The target is phosphoglycolate phosphatase.

Target sequence: MIRAVIVDVDDTLCMTEAASFALENEVLARMGRAPMTRPVHLATWGEPLLDAMPHRSPGLDLGRFAELFPGLHQRYLADGRLDVIPPENLEALDRLVEDGHTILLLTSRTEAEVRHLLEPDHVLAGRITGAYHQGNTRFRKPDPRVFDELLAETGFRPEQCVYVGDSPGDAVAAGGAGIRFVACLQSGVRRLDEFDPRYLTAAVDTFPEIIELGTLRPGERQKPHRGVRRAAARAAPSD

Starting minibinder sequence: MDEFIEKVVDEVEFVMSYTSDERLLELARRLRELLREYEEKGGSGDEELEEQMRELEEEMWDYLRSKSKARKQ

The two are predicted to dock like this:
Amino acid sequence: MIRAVIVDVDDTLCMTEAASFALENEVLARMGRAPMTRPVHLATWGEPLLDAMPHRSPGLDLGRFAELFPGLHQRYLADGRLDVIPPENLEALDRLVEDGHTILLLTSRTEAEVRHLLEPDHVLAGRITGAYHQGNTRFRKPDPRVFDELLAETGFRPEQCVYVGDSPGDAVAAGGAGIRFVACLQSGVRRLDEFDPRYLTAAVDTFPEIIELGTLRPGERQKPHRGVRRAAARAAPSD
Amino acid sequence: MDEFIEKVVDEVEFVMSYTSDERLLELARRLRELLREYEEKGGSGDEELEEQMRELEEEMWDYLRSKSKARKQ
């Protein structure tokens, strides 16, 4: 009887590591340097960019990299190449909504980092009901209280929710809040053995596979939330 | 000078967003303090403050370059 599907953004809905890998390699190419292999990028993924890049490209002129990166980052952002959502993930969100689920985002991003995803003209905006981020939550993952605003504003109980994310911290937060957790391994950033199995309801290799989980299967009983009152998703958190 | 100030503002924001290196953060914070002082004085006209900003900005970039180049042993 799941009513709400809560989704993390980075490396769950969006393939953030892959986009960053491509951008950083383009900067390296403009510097006349060999591209990184993906295992090199993954080994330091999660570390701040300027701390990680010397390990990703040994001998790199970090000053020159720092001069070039912002311009290319802005171009990738403007071209829609940073927050890349696989088309199958968008299709899966549509099917979850058709099955009567409410879709909510919960992310560690700041408001500024998530704002463009919430704009009315973004492909995601019509698919989600609300978003929770650093700008509107009092606590941060792995603290389970990160869900407090979401639960209070929606009125869903923890047992009516599932959280889909890619990291052990996501799992710890959900477990502490009494929310089922599904590990999404689609990005390739994490492997299943990095998770404590006590915090997992399930794990999927691709985001669309969540549709077939037994937890979510009875979507028809949940249809009254969808399309009845123009509760259609907005880019901003529920008013 | 306005172009320099805008550049330094962008550089400080970038550095502070993308590092946990305490030395680099200290340099960026000091530069941010100088920027605030410059703004409080209404902008241009304080050559000593402008020179301090240039020296600190160069120190920040020198540190960045030293971090990347020291690994070739």
């Amino acid at each position: 009887m799941i009513r709400a599907v809560i989704v993390d953004v980075d490396d769950t809905l969006c393939m953030t590591e892959a986009a960053s890998f491509a951008l950083e390699n383009e900067v390296l190419a403009r510097m006349g340097r060999a591209p990184m292999t993906r295992p090199v990028h993954l080994a330091t993924w999660g570390e701040p960019l300027l701390d990680a890049m010397p390990h990703r490209s040994p001998g790199l002129d970090l000053g020159r990299f720092a001069e070039l990166f912002p311009g290319l980052h802005q171009r990738y952002l403007a071209d829609g190449r940073l927050d890349v959502i696989p088309p199958e993930n968008l299709e899966a969100l549509d099917r979850l909504v058709e099955d009567g689920h409410t879709i909510l985002l919960l992310t560690s991003r700041t408001e500024a980092e998530v704002r463009h995803l919430l704009e009315p003209d973004h492909v995601l905006a019509g698919r989600i009901t609300g978003a929770y981020h650093q700008g509107n939550t009092r606590f941060r993952k792995p603290d389970p209280r990160v869900f407090d605003e979401l639960l209070a504003e929606t009125g869903f109980r923890p047992e009516q929710c599932v959280y889909v994310g890619d990291s052990p911290g996501d799992a710890v937060a959900a477990g502490g809040a009494g929310i089922r957790f599904v590990a999404c391994l689609q990005s390739g950033v994490r492997r299943l053995d990095e998770f404590d199995p006590r915090y997992l309801t399930a794990a999927v290799d691709t985001f669309p596979e969540i549709i077939e989980l037994g937890t979510l299967r009875p979507g028809e009983r949940q249809k009254p939330h969808r399309g009845v009152r123009r509760a259609a998703a907005r880019a901003a958190p529920s008013d | 000078m306005d172009e320099f100030i805008e550049k330094v503002v962008d550089e400080v924001e970038f550095v502070m967003s993308y590092t946990s290196d305490e030395r680099l953060l200290e340099l960026a914070r000091r530069l941010r303090e100088l920027l605030r002082e410059y703004e409080e004085k209404g902008g241009s006209g304080d050559e000593e403050l402008e020179e301090q900003m240039r020296e600190l900005e160069e120190e920040m970039w020198d540190y960045l370059r030293s971090k990347s180049k020291a690994r070739k042993q």

All structures and outcomes described here come from computer prediction, and none has been measured in an experiment.

## Step 1: Tyr18Asn + Trp61Gln + Lys72Ser

Together, these mutations are expected to enhance affinity. In the binder loop following helix 1, Asn18 keeps the tyrosine's contacts with target Leu49 and Leu50 and its backbone hydrogen bond to Leu50, and adds another to the Leu49 backbone. On helix 3, Gln61 still meets target Gly63 and Glu67, though it no longer reaches Ala66. Position 72 has no lasting contact before or after.

Binder helix 1 also engages more fully: Lys7 forms a salt bridge with target Glu67, Phe14 reaches Leu49, and Val15 reaches Leu50. Removing bulky aromatic rings may let the binder settle closer, but no single mutation can be credited. This variant becomes the parent.

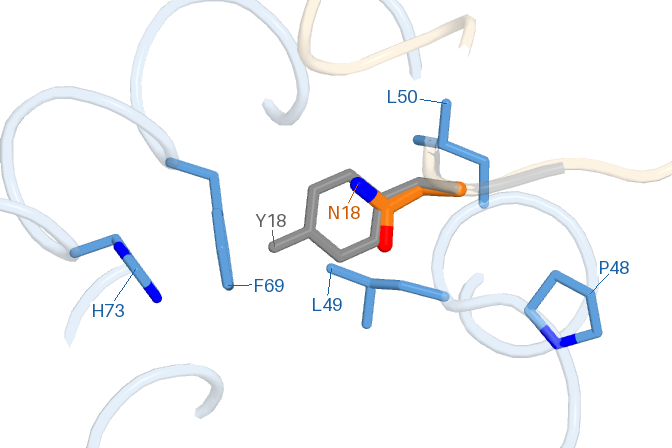
Tyr18Asn near target Leu49 and Leu50, with the old side chain in gray, the new one in orange and target residues in blue. Only one of the repeated predictions is pictured each time, with dashes for its possible hydrogen bonds; a bond that most other predictions lack is treated as absent in the text.

## Step 2: Phe14Glu + Ser68Asn

Predicted binding is sharply reduced, and the variant cannot be placed reliably on the target. In the parent, Phe14 on helix 1 covers a hydrophobic patch formed by target Leu49, Leu50, Ala66, Phe69 and Pro70. Ser68 on helix 3 lies against target Leu60 and hydrogen bonds to its backbone. Burying a charged glutamate in the patch would be costly, and asparagine may be too large for position 68. Either could be responsible, and the parent is kept.

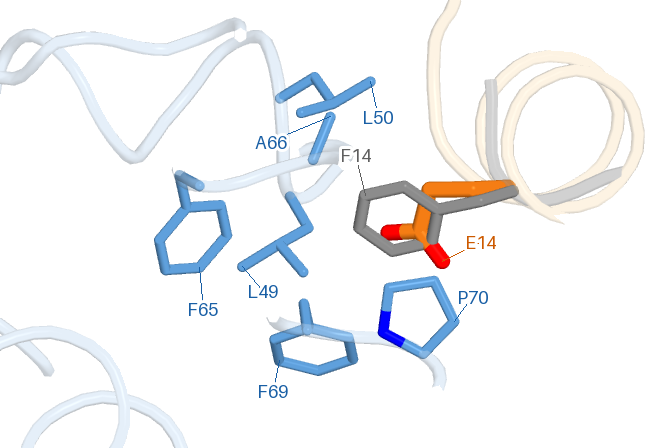
Phe14Glu, with the variant overlaid on the parent's pose, near target Leu49, Leu50, Ala66, Phe69 and Pro70.

## Step 3: Thr19Ser

This variant is expected to be a weaker binder. Thr19, in the binder loop, donates a hydrogen bond to target Asp51. Ser19 rests against target Leu50 instead, and binder Ser68 loses its packing with Leu60. Serine still has a hydroxyl, so the result suggests that threonine's methyl group helps hold that hydroxyl toward the carboxylate. Thr19 stays.

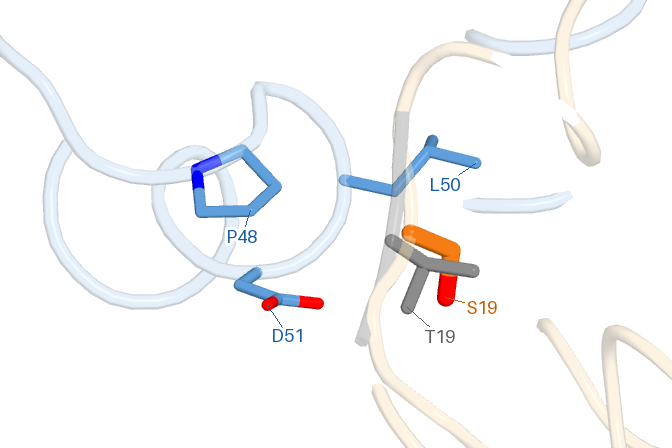
Thr19Ser beside target Pro48, Leu50 and Asp51.

## Step 4: Asp10Glu + Thr19Ile + Leu64Met

The combination is predicted to destabilize the complex greatly. Ile19 contacts target Leu50 and Asp51 but cannot make the threonine's hydrogen bond. On helix 1, Glu10 only grazes target Pro70, where Asp10 had no stable contact. On helix 3, Met64 meets target Leu62 and Gly63 just as leucine did. Binder Ser68 again loses its packing with Leu60. In light of step 3, the missing bond to Asp51 is the likeliest cause, although the other mutations may contribute. None is retained.

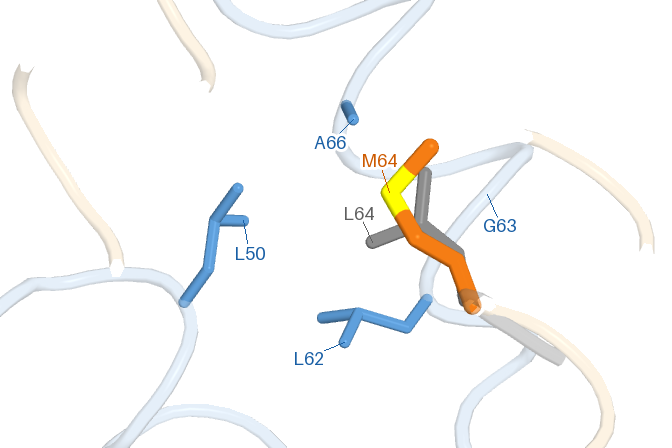
Leu64Met near target Leu50, Leu62, Gly63 and Ala66.

## Step 5: Ser68Gly

This mutation is predicted to stabilize the complex. Binder position 68 gives up its hydrogen bond to the target Leu60 backbone, and the glycine makes only glancing contact with Pro54, Gly59, Leu60 and Leu62. Next door, binder Lys67 gains a salt bridge with target Asp51. Removing the side chain may let helix 3 sit more comfortably against the target loop, which would also fit the result with the larger asparagine in step 2. A hydrogen bond is not always worth the space its side chain occupies. Gly68 is carried into the new parent.

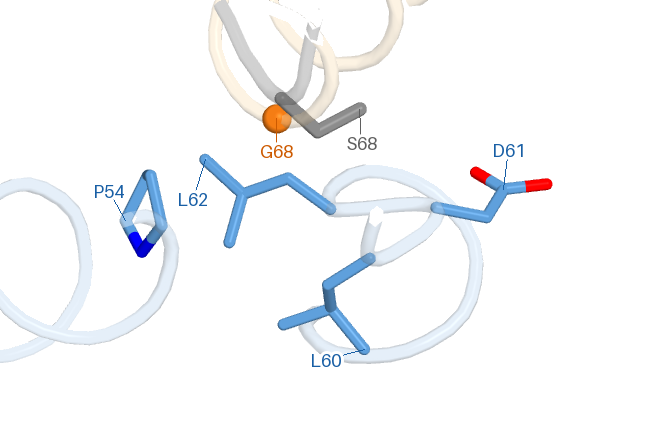
Ser68Gly next to target Pro54, Leu60, Asp61 and Leu62.

## Step 6: Phe14Leu + Ser44Lys

Predicted binding is improved. Binder Leu14 loses touch with target Leu49 but still covers Leu50, Ala66, Phe69 and Pro70. Position 44, in a binder loop, stays out of steady contact with the target. Elsewhere, binder Asp10 now meets target Pro70, while Gln61 lies against Glu67 and hydrogen bonds to the Gly63 backbone.

Leucine keeps the nonpolar character that glutamate lacked, and its smaller size may let neighboring residues approach. Its location makes it the more plausible source of the gain, though the two mutations are not tested apart. Both pass into the parent.

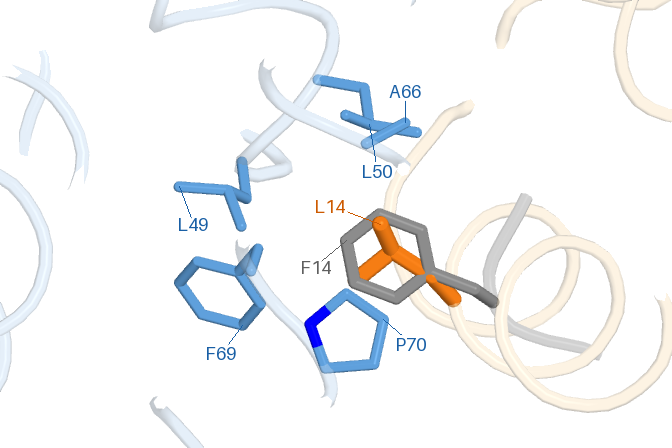
Phe14Leu among target Leu49, Leu50, Ala66, Phe69 and Pro70.

## Step 7: Asn18Tyr + Thr19Ile

This pair of loop mutations is expected to reduce affinity substantially. The restored Tyr18 keeps the backbone hydrogen bond to target Leu50, but its packing narrows to Leu49. Ile19 trades the hydrogen bond with target Asp51 for contact with Leu50, and binder Val15 loses its own contact with that leucine. Isoleucine at 19 also accompanied the large loss in step 4, so the tyrosine need not be at fault. The parent keeps Asn18 and Thr19.

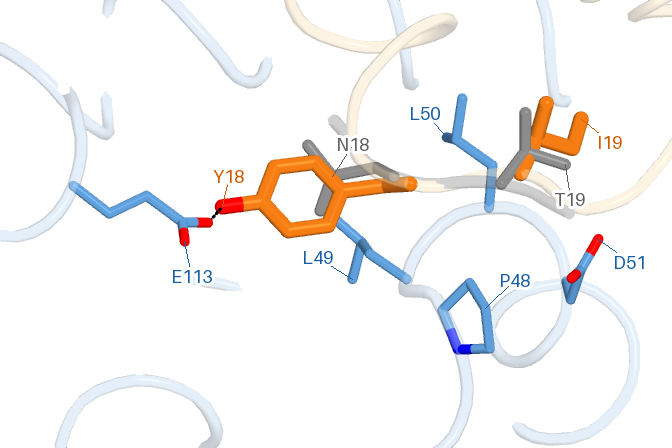
Asn18Tyr + Thr19Ile near target Pro48, Leu49, Leu50 and Asp51.

## Step 8: Lys67Ile

Predicted binding is essentially unchanged. On binder helix 3, Ile67 maintains contact with target Leu62 but gives up the lysine's salt bridge and packing with Asp51. Binder Arg71 also loses a hydrogen bond to target His55. These polar contacts appear to contribute little overall, perhaps because water competes for them, and the salt bridge is therefore unlikely to explain the gain in step 5. Lys67 remains in the parent.

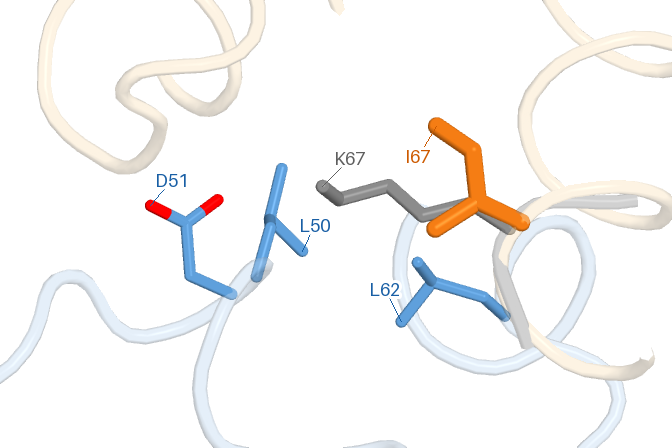
Lys67Ile beside target Leu50, Asp51 and Leu62.

## Step 9: Leu64Phe + Ser72Glu

These helix 3 mutations are predicted to impair binding. Phe64 keeps the leucine's contacts with target Leu62 and Gly63 and extends to Ala66. Glu72 loses the serine's faint contact with target Pro58 and Gly59. Binder Glu11 and Glu57 are no longer close to the like charge of target Glu67, which should help, but Gln61 loses its hydrogen bond to Gly63. The larger ring may push the binder away from this target helix, although an effect of Glu72 cannot be excluded. The parent stands.

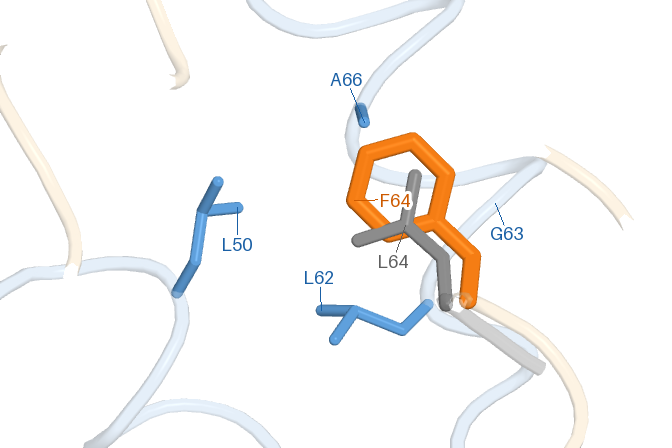
Leu64Phe near target Leu50, Leu62, Gly63 and Ala66.

## Step 10: Thr19Ala + Ser72Glu

The variant is expected to be a much weaker binder. Ala19 touches target Leu50 but has no hydroxyl for Asp51, while Glu72 now rests against target Gly59. Binder Asn18 gains a backbone hydrogen bond with Leu49, yet both it and Val15 lose their packing with Leu50, and Gln61 loses its bond to Gly63. Glu72 also appeared in the milder loss of step 9, so the greater drop here plausibly reflects the removal of Thr19. Neither mutation is kept.

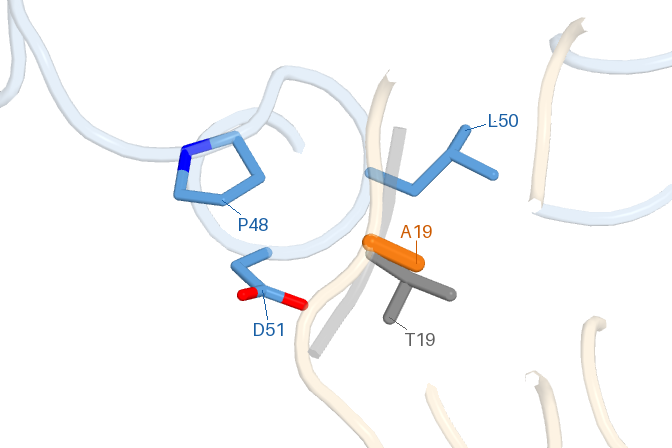
Thr19Ala beside target Pro48, Leu50 and Asp51.

## Step 11: Val15Thr

This mutation is predicted to have little effect on affinity. Val15, on binder helix 1, lies against target Leu50, whereas Thr15 only brushes it. Threonine has nearly the shape of valine, with a hydroxyl replacing one methyl group, and its tolerance suggests that this position sits at the margin of the hydrophobic patch. The parent retains valine.

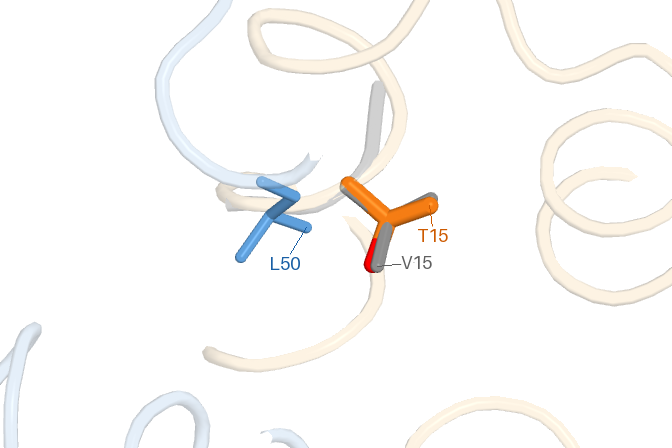
Val15Thr next to target Leu50.

## Step 12: Lys7Leu + Asp21Glu

A large reduction in affinity is predicted, with no dependable model of the complex. In the parent, Lys7 on helix 1 forms a salt bridge with target Glu67, and Asp21 in the loop lies just within reach of target Asp51. Leucine removes the positive charge facing Glu67, while the longer glutamate could bring negative charge nearer to Asp51. Both explanations are tentative without a reliable structure, and the parent is unchanged.

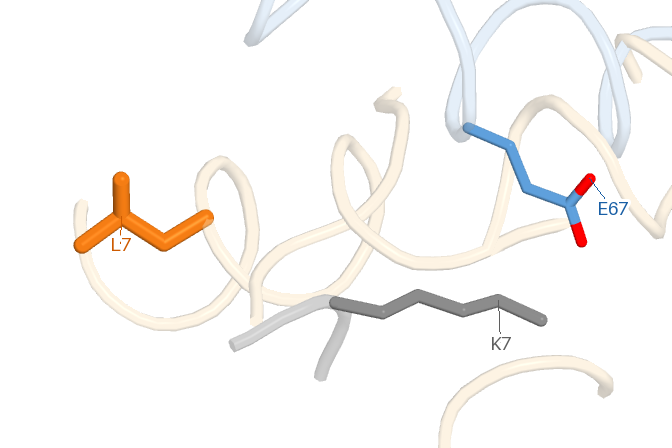
Lys7Leu, with the variant overlaid on the parent's pose, near target Glu67.

## Step 13: Asp10Glu + Lys69Leu

These mutations are predicted to destabilize the complex severely, and the binder docks in a different pose. Glu10 loses the contact that Asp10 made with target Pro70. Binder Lys69, on helix 3, only skimmed target Gly59 and Leu60, but Leu69 lies against target Phe69 and Pro70, part of the patch that Leu14 occupies in the parent. An added surface leucine may offer a competing, poorer way to cover that patch. Asp10Glu also featured in the loss at step 4, however, and may share the responsibility. Both are discarded.

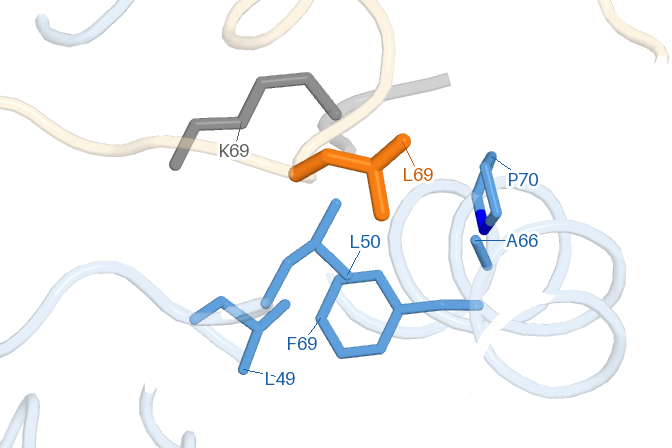
Lys69Leu, with the parent overlaid on the new pose, near target Leu49, Leu50, Ala66, Phe69 and Pro70.

## Step 14: Lys7Arg + Glu57Ile

Predicted binding stays about the same. Binder Arg7 preserves the salt bridge with target Glu67, and Ile57 on helix 3 removes a negative charge near that same residue while making no lasting contact itself. Binder Glu11 now lies against Glu67, and Arg71 loses its contacts with target His55. Either basic residue seems acceptable at position 7, and removing the charge at 57 brings no net benefit in this combination. The parent is retained.

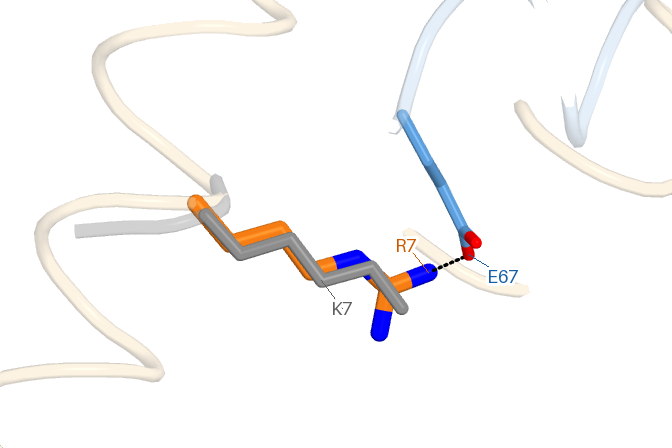
Lys7Arg facing target Glu67.

## Step 15: Thr19Phe

This substitution is predicted to impair binding markedly. Binder Phe19 makes only slight contact with target Pro48 and Asp51, the hydrogen bond to Asp51 disappears, and binder Asn18 loses its packing with Leu50. As a lone mutation, it gives direct support to the view that hydrophobic bulk cannot replace a well-placed hydroxyl here. Thr19 stays.

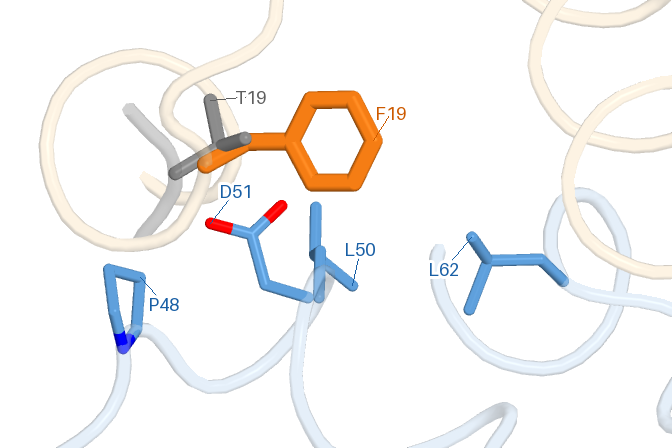
Thr19Phe near target Pro48, Leu50, Asp51 and Leu62.

## The final design

The best design is the parent established in step 6, which carries Phe14Leu + Tyr18Asn + Ser44Lys + Trp61Gln + Ser68Gly + Lys72Ser. Its interface is modelled with confidence, and it is expected to be a much stronger binder than the starting design.

Final sequence: MDEFIEKVVDEVELVMSNTSDERLLELARRLRELLREYEEKGGKGDEELEEQMRELEEEMQDYLRSKGKARSQ

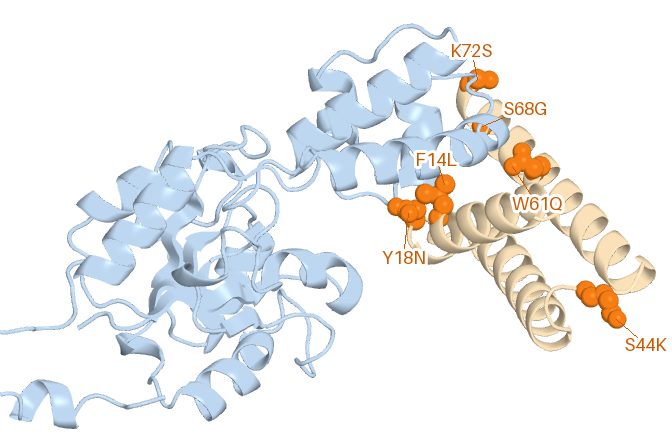
The final complex, with the target in pale blue, the binder in pale orange and side chains that differ from the start as orange spheres.

## What this target wants from a binder

The predictions favor a compact hydrophobic side chain, such as leucine, at binder position 14, set against target Leu50, Ala66, Phe69 and Pro70. Beside it, they favor a loop that pairs with the Leu50 backbone through Asn18 and hydrogen bonds to target Asp51 through Thr19 and Ser20. Threonine at 19 is the clearest preference, since every replacement tried, even serine, loses that bond and comes with reduced predicted binding.

On helix 3, the favored residues are leucine at 64 against target Leu62 and Gly63, glutamine at 61 near the Gly63 backbone, and glycine at 68 beside the target loop. Lysine or arginine at binder position 7 suits target Glu67. Binder positions 15, 57 and 67 appear more forgiving.

Beyond replacing Thr19, the changes to avoid are inferred from combined mutations and are less certain: a charge at binder position 14, loss of the positive charge at 7, added bulk at 64 or 68, and a surface hydrophobic residue at 69 that could redirect docking. Throughout, a close fit with a few well-placed polar groups fares better in the predictions than larger side chains do.